The target is N5-carboxyaminoimidazole ribonucleotide mutase.

Target sequence: MGSDSDLKIMQATATVLEQFQIPFEMTVASAHRSPQRAAEFASSARARGIKVIVAGAGHAAHLAGTMAAYTSLPVIGVPIDSSCLQGLDALLSTVQMPPGVPVATVSIGKPGAHNAGILAAQILALSDPKLANRLEVFKKEIAEDVAQKAQQLTINQ

Starting minibinder: QNYRVHIWIETESNFPDTEIVRPKEGIARTADGEEITLEEAIAILEQYPDDQDARDLAAFLRSYLQ

Computed backbone of the complex, before any changes:
Amino acid sequence: MGSDSDLKIMQATATVLEQFQIPFEMTVASAHRSPQRAAEFASSARARGIKVIVAGAGHAAHLAGTMAAYTSLPVIGVPIDSSCLQGLDALLSTVQMPPGVPVATVSIGKPGAHNAGILAAQILALSDPKLANRLEVFKKEIAEDVAQKAQQLTINQ
Amino acid sequence: QNYRVHIWIETESNFPDTEIVRPKEGIARTADGEEITLEEAIAILEQYPDDQDARDLAAFLRSYLQ
């Protein structure tokens, strides 16, 4: 049993964005140099064509709040579980933002990273009818898979 | 599509900071702003074989070379 890397966890976001054919880019940055870079990035992000920021950290995720303070773009925070104690720190850091500095925080780890991709798609779909239609298809597929799984479980009893 | 999402991953790894501008376009960027290929980015990451994030990022980038 080994823990997943931060990169492996956040790949779930990238996978979802690819599934919805959403162009994305990413930054992998060390915690030591990240505050200045995060603020500079956030300040210019809208002008560079970015619409949504998804920020993941396995340590106290202060950088998501920093970015939220310097941008008008939506920021989605993914707390990463690098240990059970460390994941709680990351969750509390992203969720407890002062008024005016929102970070839309999802669950810890890979399920949260997956849902961050979906939430980013949902935000973009407000202005993209083709993406909105792809999301509707996706939601129907989830409902069908759940119904099939429930039916299979009953049959196997 | 003229919109995009930026995924920001804060790590405690020792390899140099990397901005992956758009992996499907085959472009990465160093912390100094230099545009490099995915192959060059992978070569840098492979200098850190004991770092799991470096290995996972290199594998991720390789998936876009196929």

All structures and outcomes here are computed predictions, not experimental measurements.

The first mutant combines V5M, E19R and D56P. Binder V5 touches target L17, V52 and A120, binder E19 lies near target E25, and binder D56 hydrogen-bonds to target S5 and Q11. The predicted interaction loses strength against the start. M5 reaches further hydrophobic residues, but R19 approaches the like-charged target R48 and P56 gives up the hydrogen bonds. Proline may also disturb the binder's second helix.

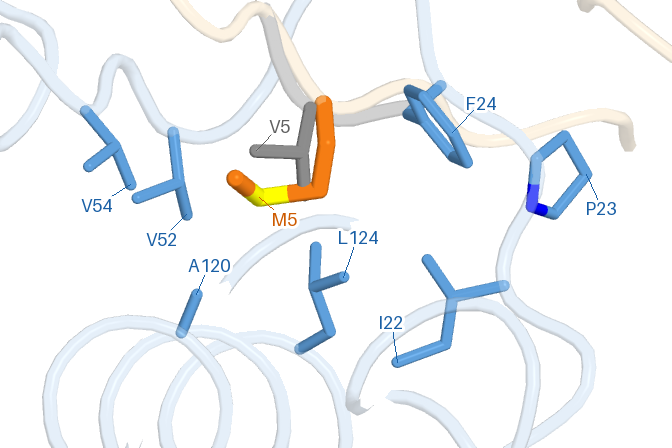
V5M near target F24, V52 and L124, with the old side chain gray, the new one orange and target residues blue. In every panel, a dashed line is a polar contact in that particular model; some don't hold up in repeat predictions, and the text doesn't count them.

I7L, W8K and V21A come next. On the binder's first strand, I7 touches target L17 and M26, while W8 lies against target A29, R37, A38 and F41. Binder V21 makes little contact. Predicted affinity stands below that of the start. L7 keeps its neighbors, but K8 loses those just named, suggesting that lysine fills this largely hydrophobic site poorly.

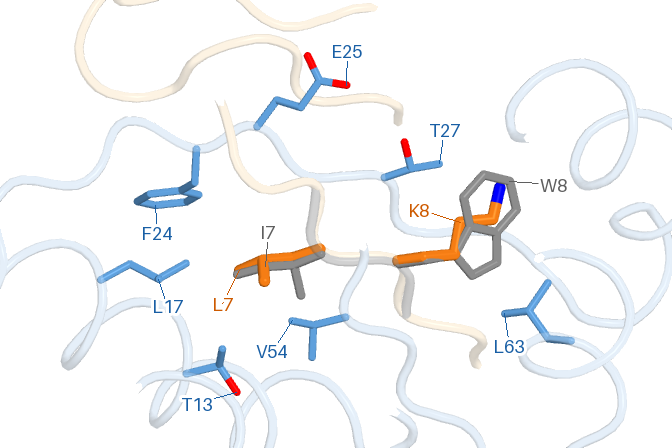
W8K and I7L among target L17, F24, T27 and L63.

V5I and I9V alter the first strand, where I9 touches target M10, M26 and V28, and D53N replaces an acid near target D6. The modelled grip tightens, and all three carry forward into the best design so far. I5 adds target I22 and L124, V9 loses target M26, and N53 still bonds to the target backbone at D6 and L7. Relief of charge repulsion may contribute, though it is not isolated.

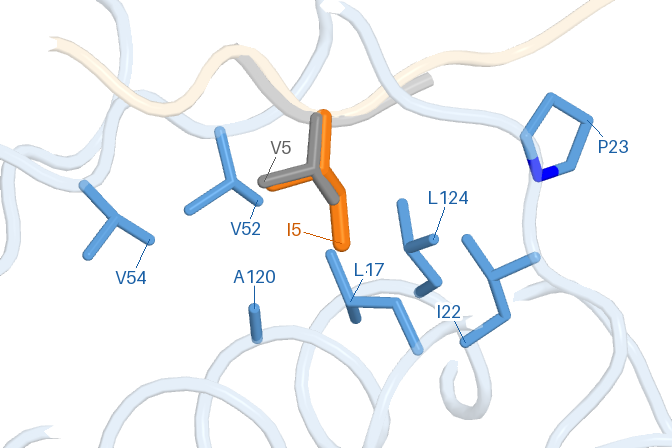
V5I beside target L17, I22 and L124.

H6Y, S13T and D17I change three polar residues. H6 hydrogen-bonds to target E25 and T27, binder S13 to target S30, and D17 forms salt bridges with target R33 and R37. Engineered into the best design so far, the mutations greatly loosen predicted binding. Y6 keeps only target T27 as a side-chain bonding partner, T13 loses its bond and I17 makes no steady contact. The missing salt bridges are a plausible cost.

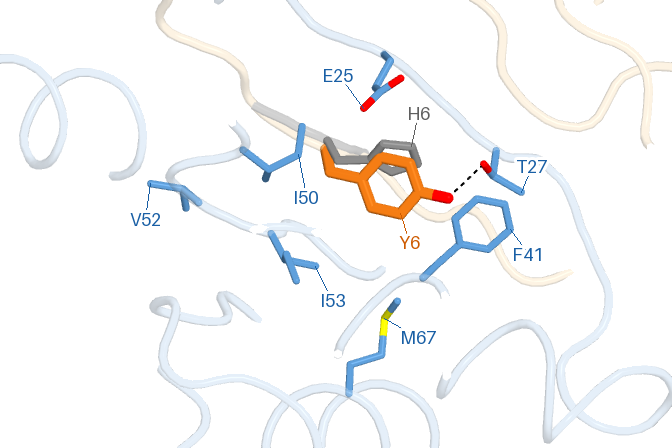
H6Y near target E25, T27 and F41.

E10A shortens a residue that touches target A31, A57 and L63 and hydrogen-bonds to target H59. The computed interaction keeps about the strength of the best design so far, which retains E10. Alanine preserves only the backbone bond to target G56, so the glutamate side chain appears to add little.

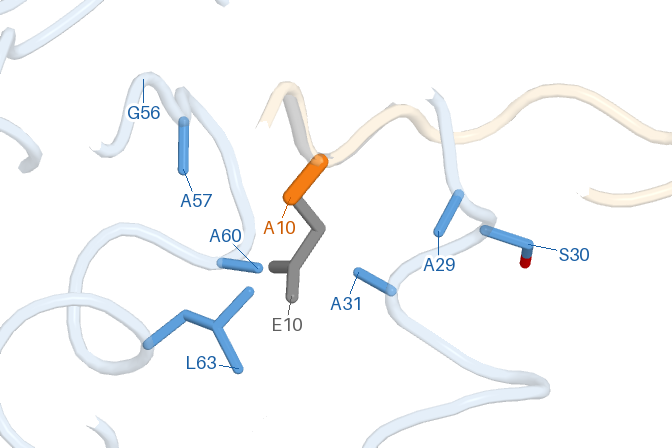
E10A beside target A31, G56, A57 and L63.

N2T, F15N and A31E fall in binder loops. F15 rests on target V28 and bonds through its backbone to target R33, while the other two only graze the target. Predicted affinity stands far below that of the best design so far. E31 gains a salt bridge to target R37, but N15 hardly makes contact, and the lost aromatic packing may outweigh the new charge pair.

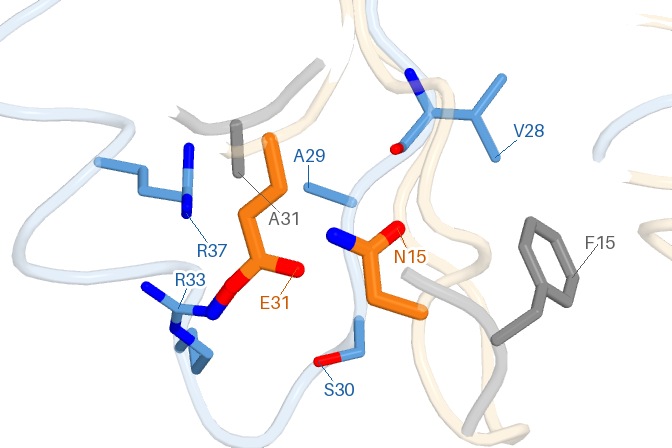
F15N and A31E with target V28, R33 and R37.

Y3I, I5V and D17H follow. Y3 touches target K51 and L124 and hydrogen-bonds to target D128, I5 fills its hydrophobic pocket, and D17 pairs with the target arginines. The modelled grip loosens relative to the best design so far. I3 shifts to target P23, F24 and E25, V5 touches less, and H17 forms no salt bridges. Any of these could matter.

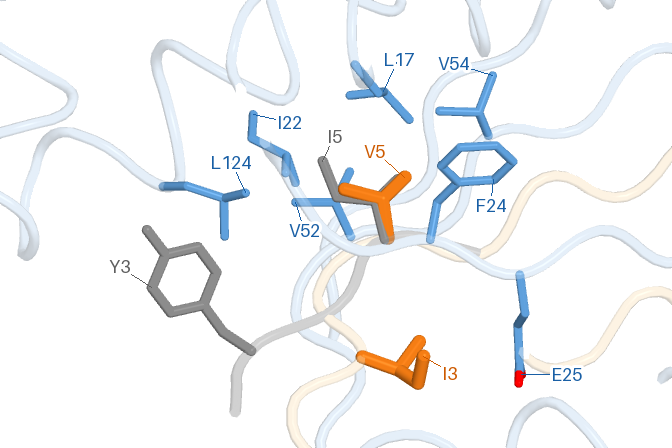
I5V and Y3I near target L17, F24, E25 and L124.

I5V alone trims the side chain touching target L17, I22, V52, A120 and L124. In the best design so far, it roughly preserves predicted binding, and I5 stays. Valine's side chain keeps only target L17, yet this seems sufficient, pointing to Y3I or D17H for the previous loss.

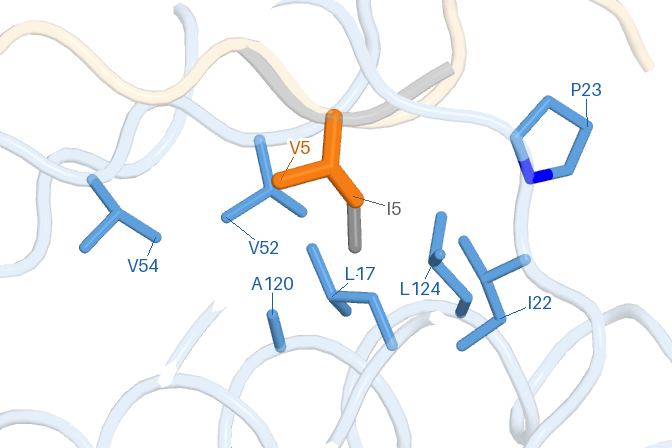
I5V among target L17, V52 and A120.

I5M, H6W and W8F change that pocket residue, the histidine bonded to target E25, and the tryptophan against target R37, A38 and F41. The predicted interaction loses strength against the best design so far. M5 and W6 gain hydrophobic contacts, but W6 drops the histidine's bond to E25 and F8 no longer reaches those three target residues. Extra packing apparently fails to compensate.

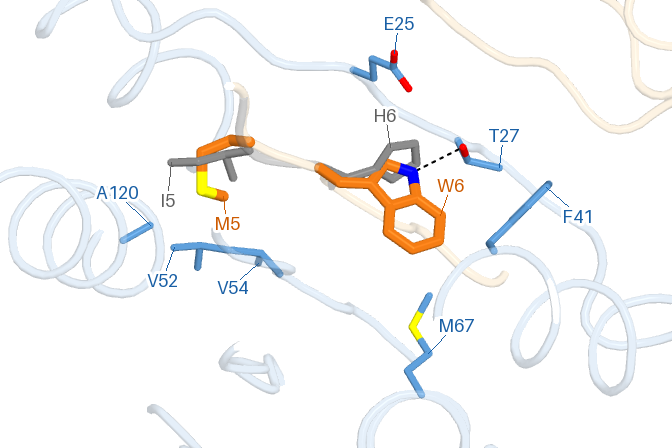
H6W and I5M with target E25, F41, V52 and M67.

I20W enlarges a second-strand residue that touches target M26 and pairs with its backbone. Predicted affinity stands above that of the best design so far, and W20 carries forward. It lies against target E25 instead, while binder T11 gains a hydrogen bond to target D6. Other bonds disappear, so the contacts do not clearly explain the gain.

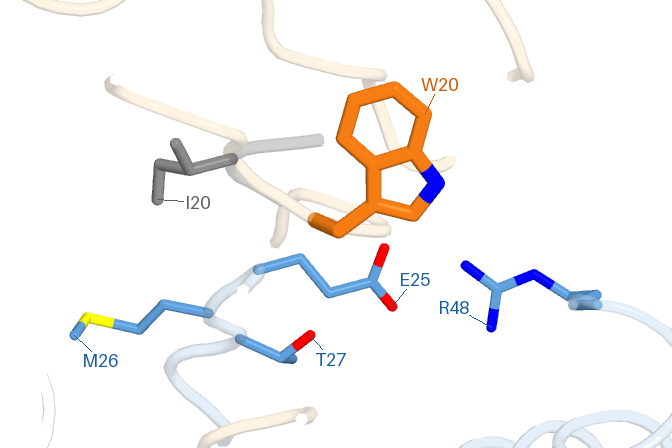
I20W near target E25, M26 and R48, with the old binder laid onto the new pose.

V9L, T11W and R22N are combined. V9 touches target D6, L7, M10 and V28, T11 hydrogen-bonds to target D6, and R22 forms a salt bridge with target E25. The modelled grip loosens sharply against the best design so far. Both polar links vanish, and W11 settles on target L7 and V28. The larger side chains may also crowd the strand.

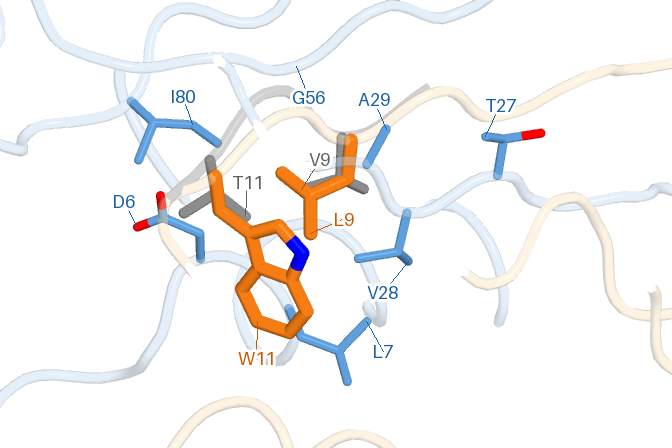
V9L and T11W beside target D6, L7 and V28.

E10F, D17Y and R22H remove three charges: E10 touches target A57 and L63, D17 pairs with target R33 and R37, and R22 with target E25. Built into the best design so far, they greatly loosen predicted binding. F10 adds target A38 and M67, and Y17 hydrogen-bonds to target R37, but these seem poor substitutes for the lost salt bridges.

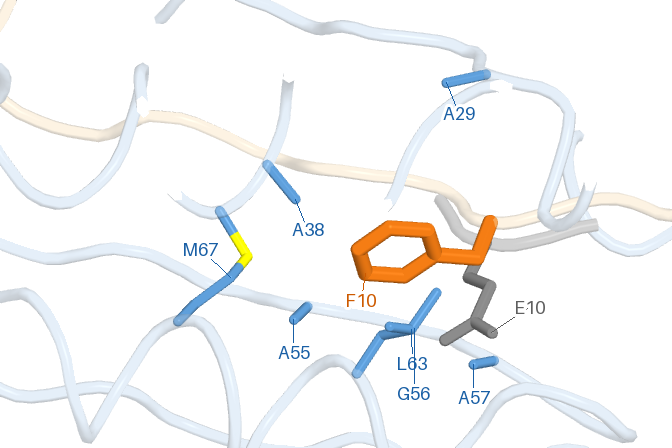
E10F among target A38, A57, L63 and M67.

I5V, W20S and L57F alter the pocket isoleucine, the tryptophan on target E25 and a helix leucine on target L7. The computed interaction is about as strong as in the best design so far, which stays unchanged. V5 loses target L124, S20 makes little contact and F57 adds target V28. Either tryptophan is dispensable or the changes offset one another.

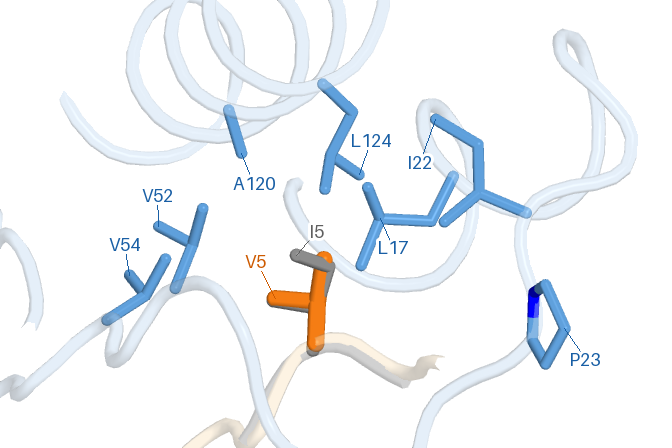
I5V near target L17, V52, A120 and L124.

I5Y puts a ring where isoleucine touches target L17, V52, A120 and L124. Predicted affinity stands far below that of the best design so far. Y5 hydrogen-bonds to the backbone of target A120 but loses backbone pairing with target P23. The rigid, polar ring probably fits the pocket poorly and displaces the strand.

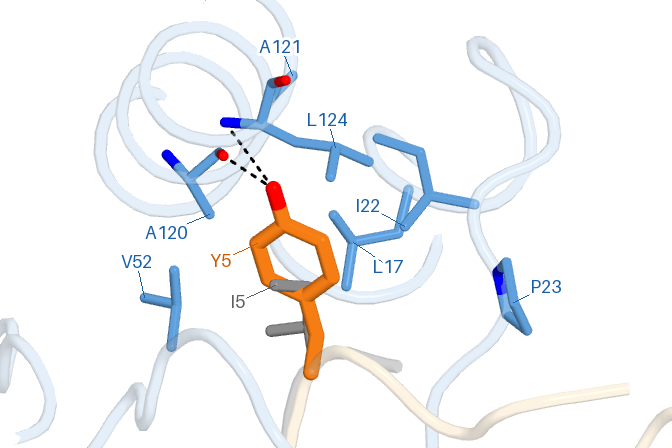
I5Y among target P23, V52, A120 and L124.

T18F replaces a second-strand threonine whose backbone bonds to target R37. The modelled grip neither tightens nor loosens appreciably, and the best design so far keeps T18. F18 pairs with the backbone of target V28, while its ring finds no steady partner, which may explain the small effect.

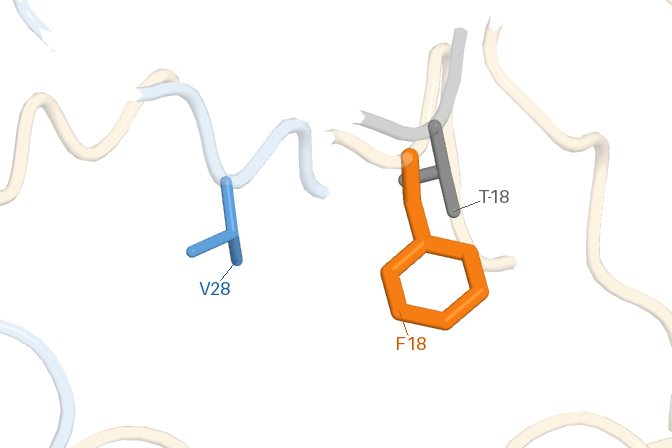
T18F beside target V28.

T18F returns with W20K and R22V. Both W20 and R22 touch target E25, the arginine forming a salt bridge but also lying near target R48. Introduced into the best design so far, the mutations tighten predicted binding, and all carry forward. K20 takes over the salt bridge, and V22 removes the like-charge contact. Since T18F alone is neutral, relocating the positive charge is a likely contributor.

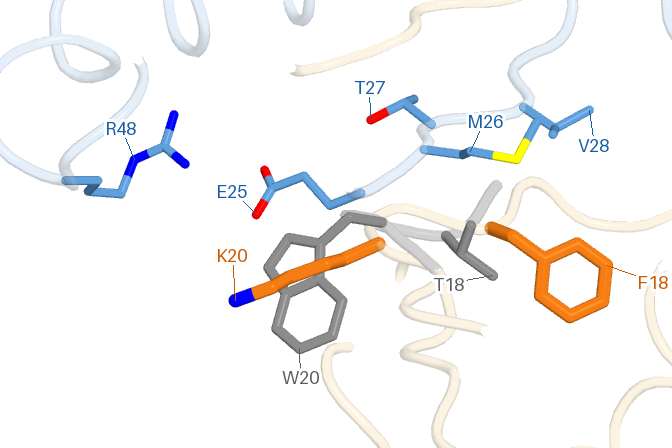
W20K and T18F with target E25, V28 and R48.

F18Y, K24M and D56L come together. F18 pairs with the backbone of target V28, K24 forms a salt bridge with target E18, and D56 hydrogen-bonds to target S5 and Q11. The predicted interaction loses much strength against the best design so far. Y18 keeps its pairing, but M24 merely touches target F24, and L56 target K8. Losing the polar links probably hurts.

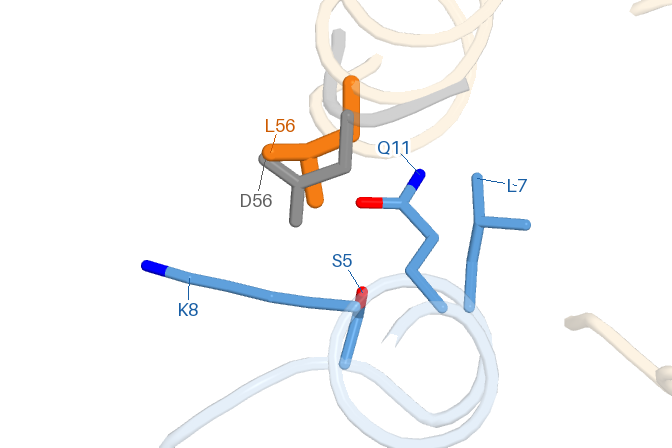
D56L near target S5, K8 and Q11.

The best design overall carries V5I, I9V, T18F, I20K, R22V and D53N, and is predicted to bind far better than the start.

Final sequence: QNYRIHIWVETESNFPDFEKVVPKEGIARTADGEEITLEEAIAILEQYPDDQNARDLAAFLRSYLQ

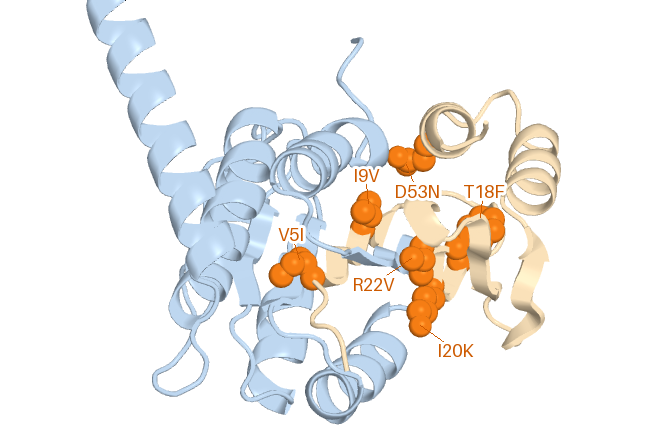
The final complex, with the target pale blue, the binder pale orange and side chains that differ from the start as orange spheres.

The predictions favor a binder whose residues 4 to 11 pair by backbone hydrogen bonds with target P23 to A31 on one side and G49 to G56 on the other. Along this stretch they favor isoleucine or valine at position 5, while position 10 tolerates alanine. Combined mutations suggest keeping binder Y3, H6 and W8, with modest side chains at 9 and 11.

Around this strand, again judging from combinations, they favor an aromatic at binder position 15 for target V28, an acid at 17 for target R33 and R37, and lysines at 20 and 24 for target E25 and E18. In the helix, they favor a neutral polar residue at 53 near target D6 and aspartate at 56 for target S5. They disfavor tyrosine at 5 most directly, and also mutants that put proline in the helix, bring like charges together or trade salt bridges for hydrophobic bulk.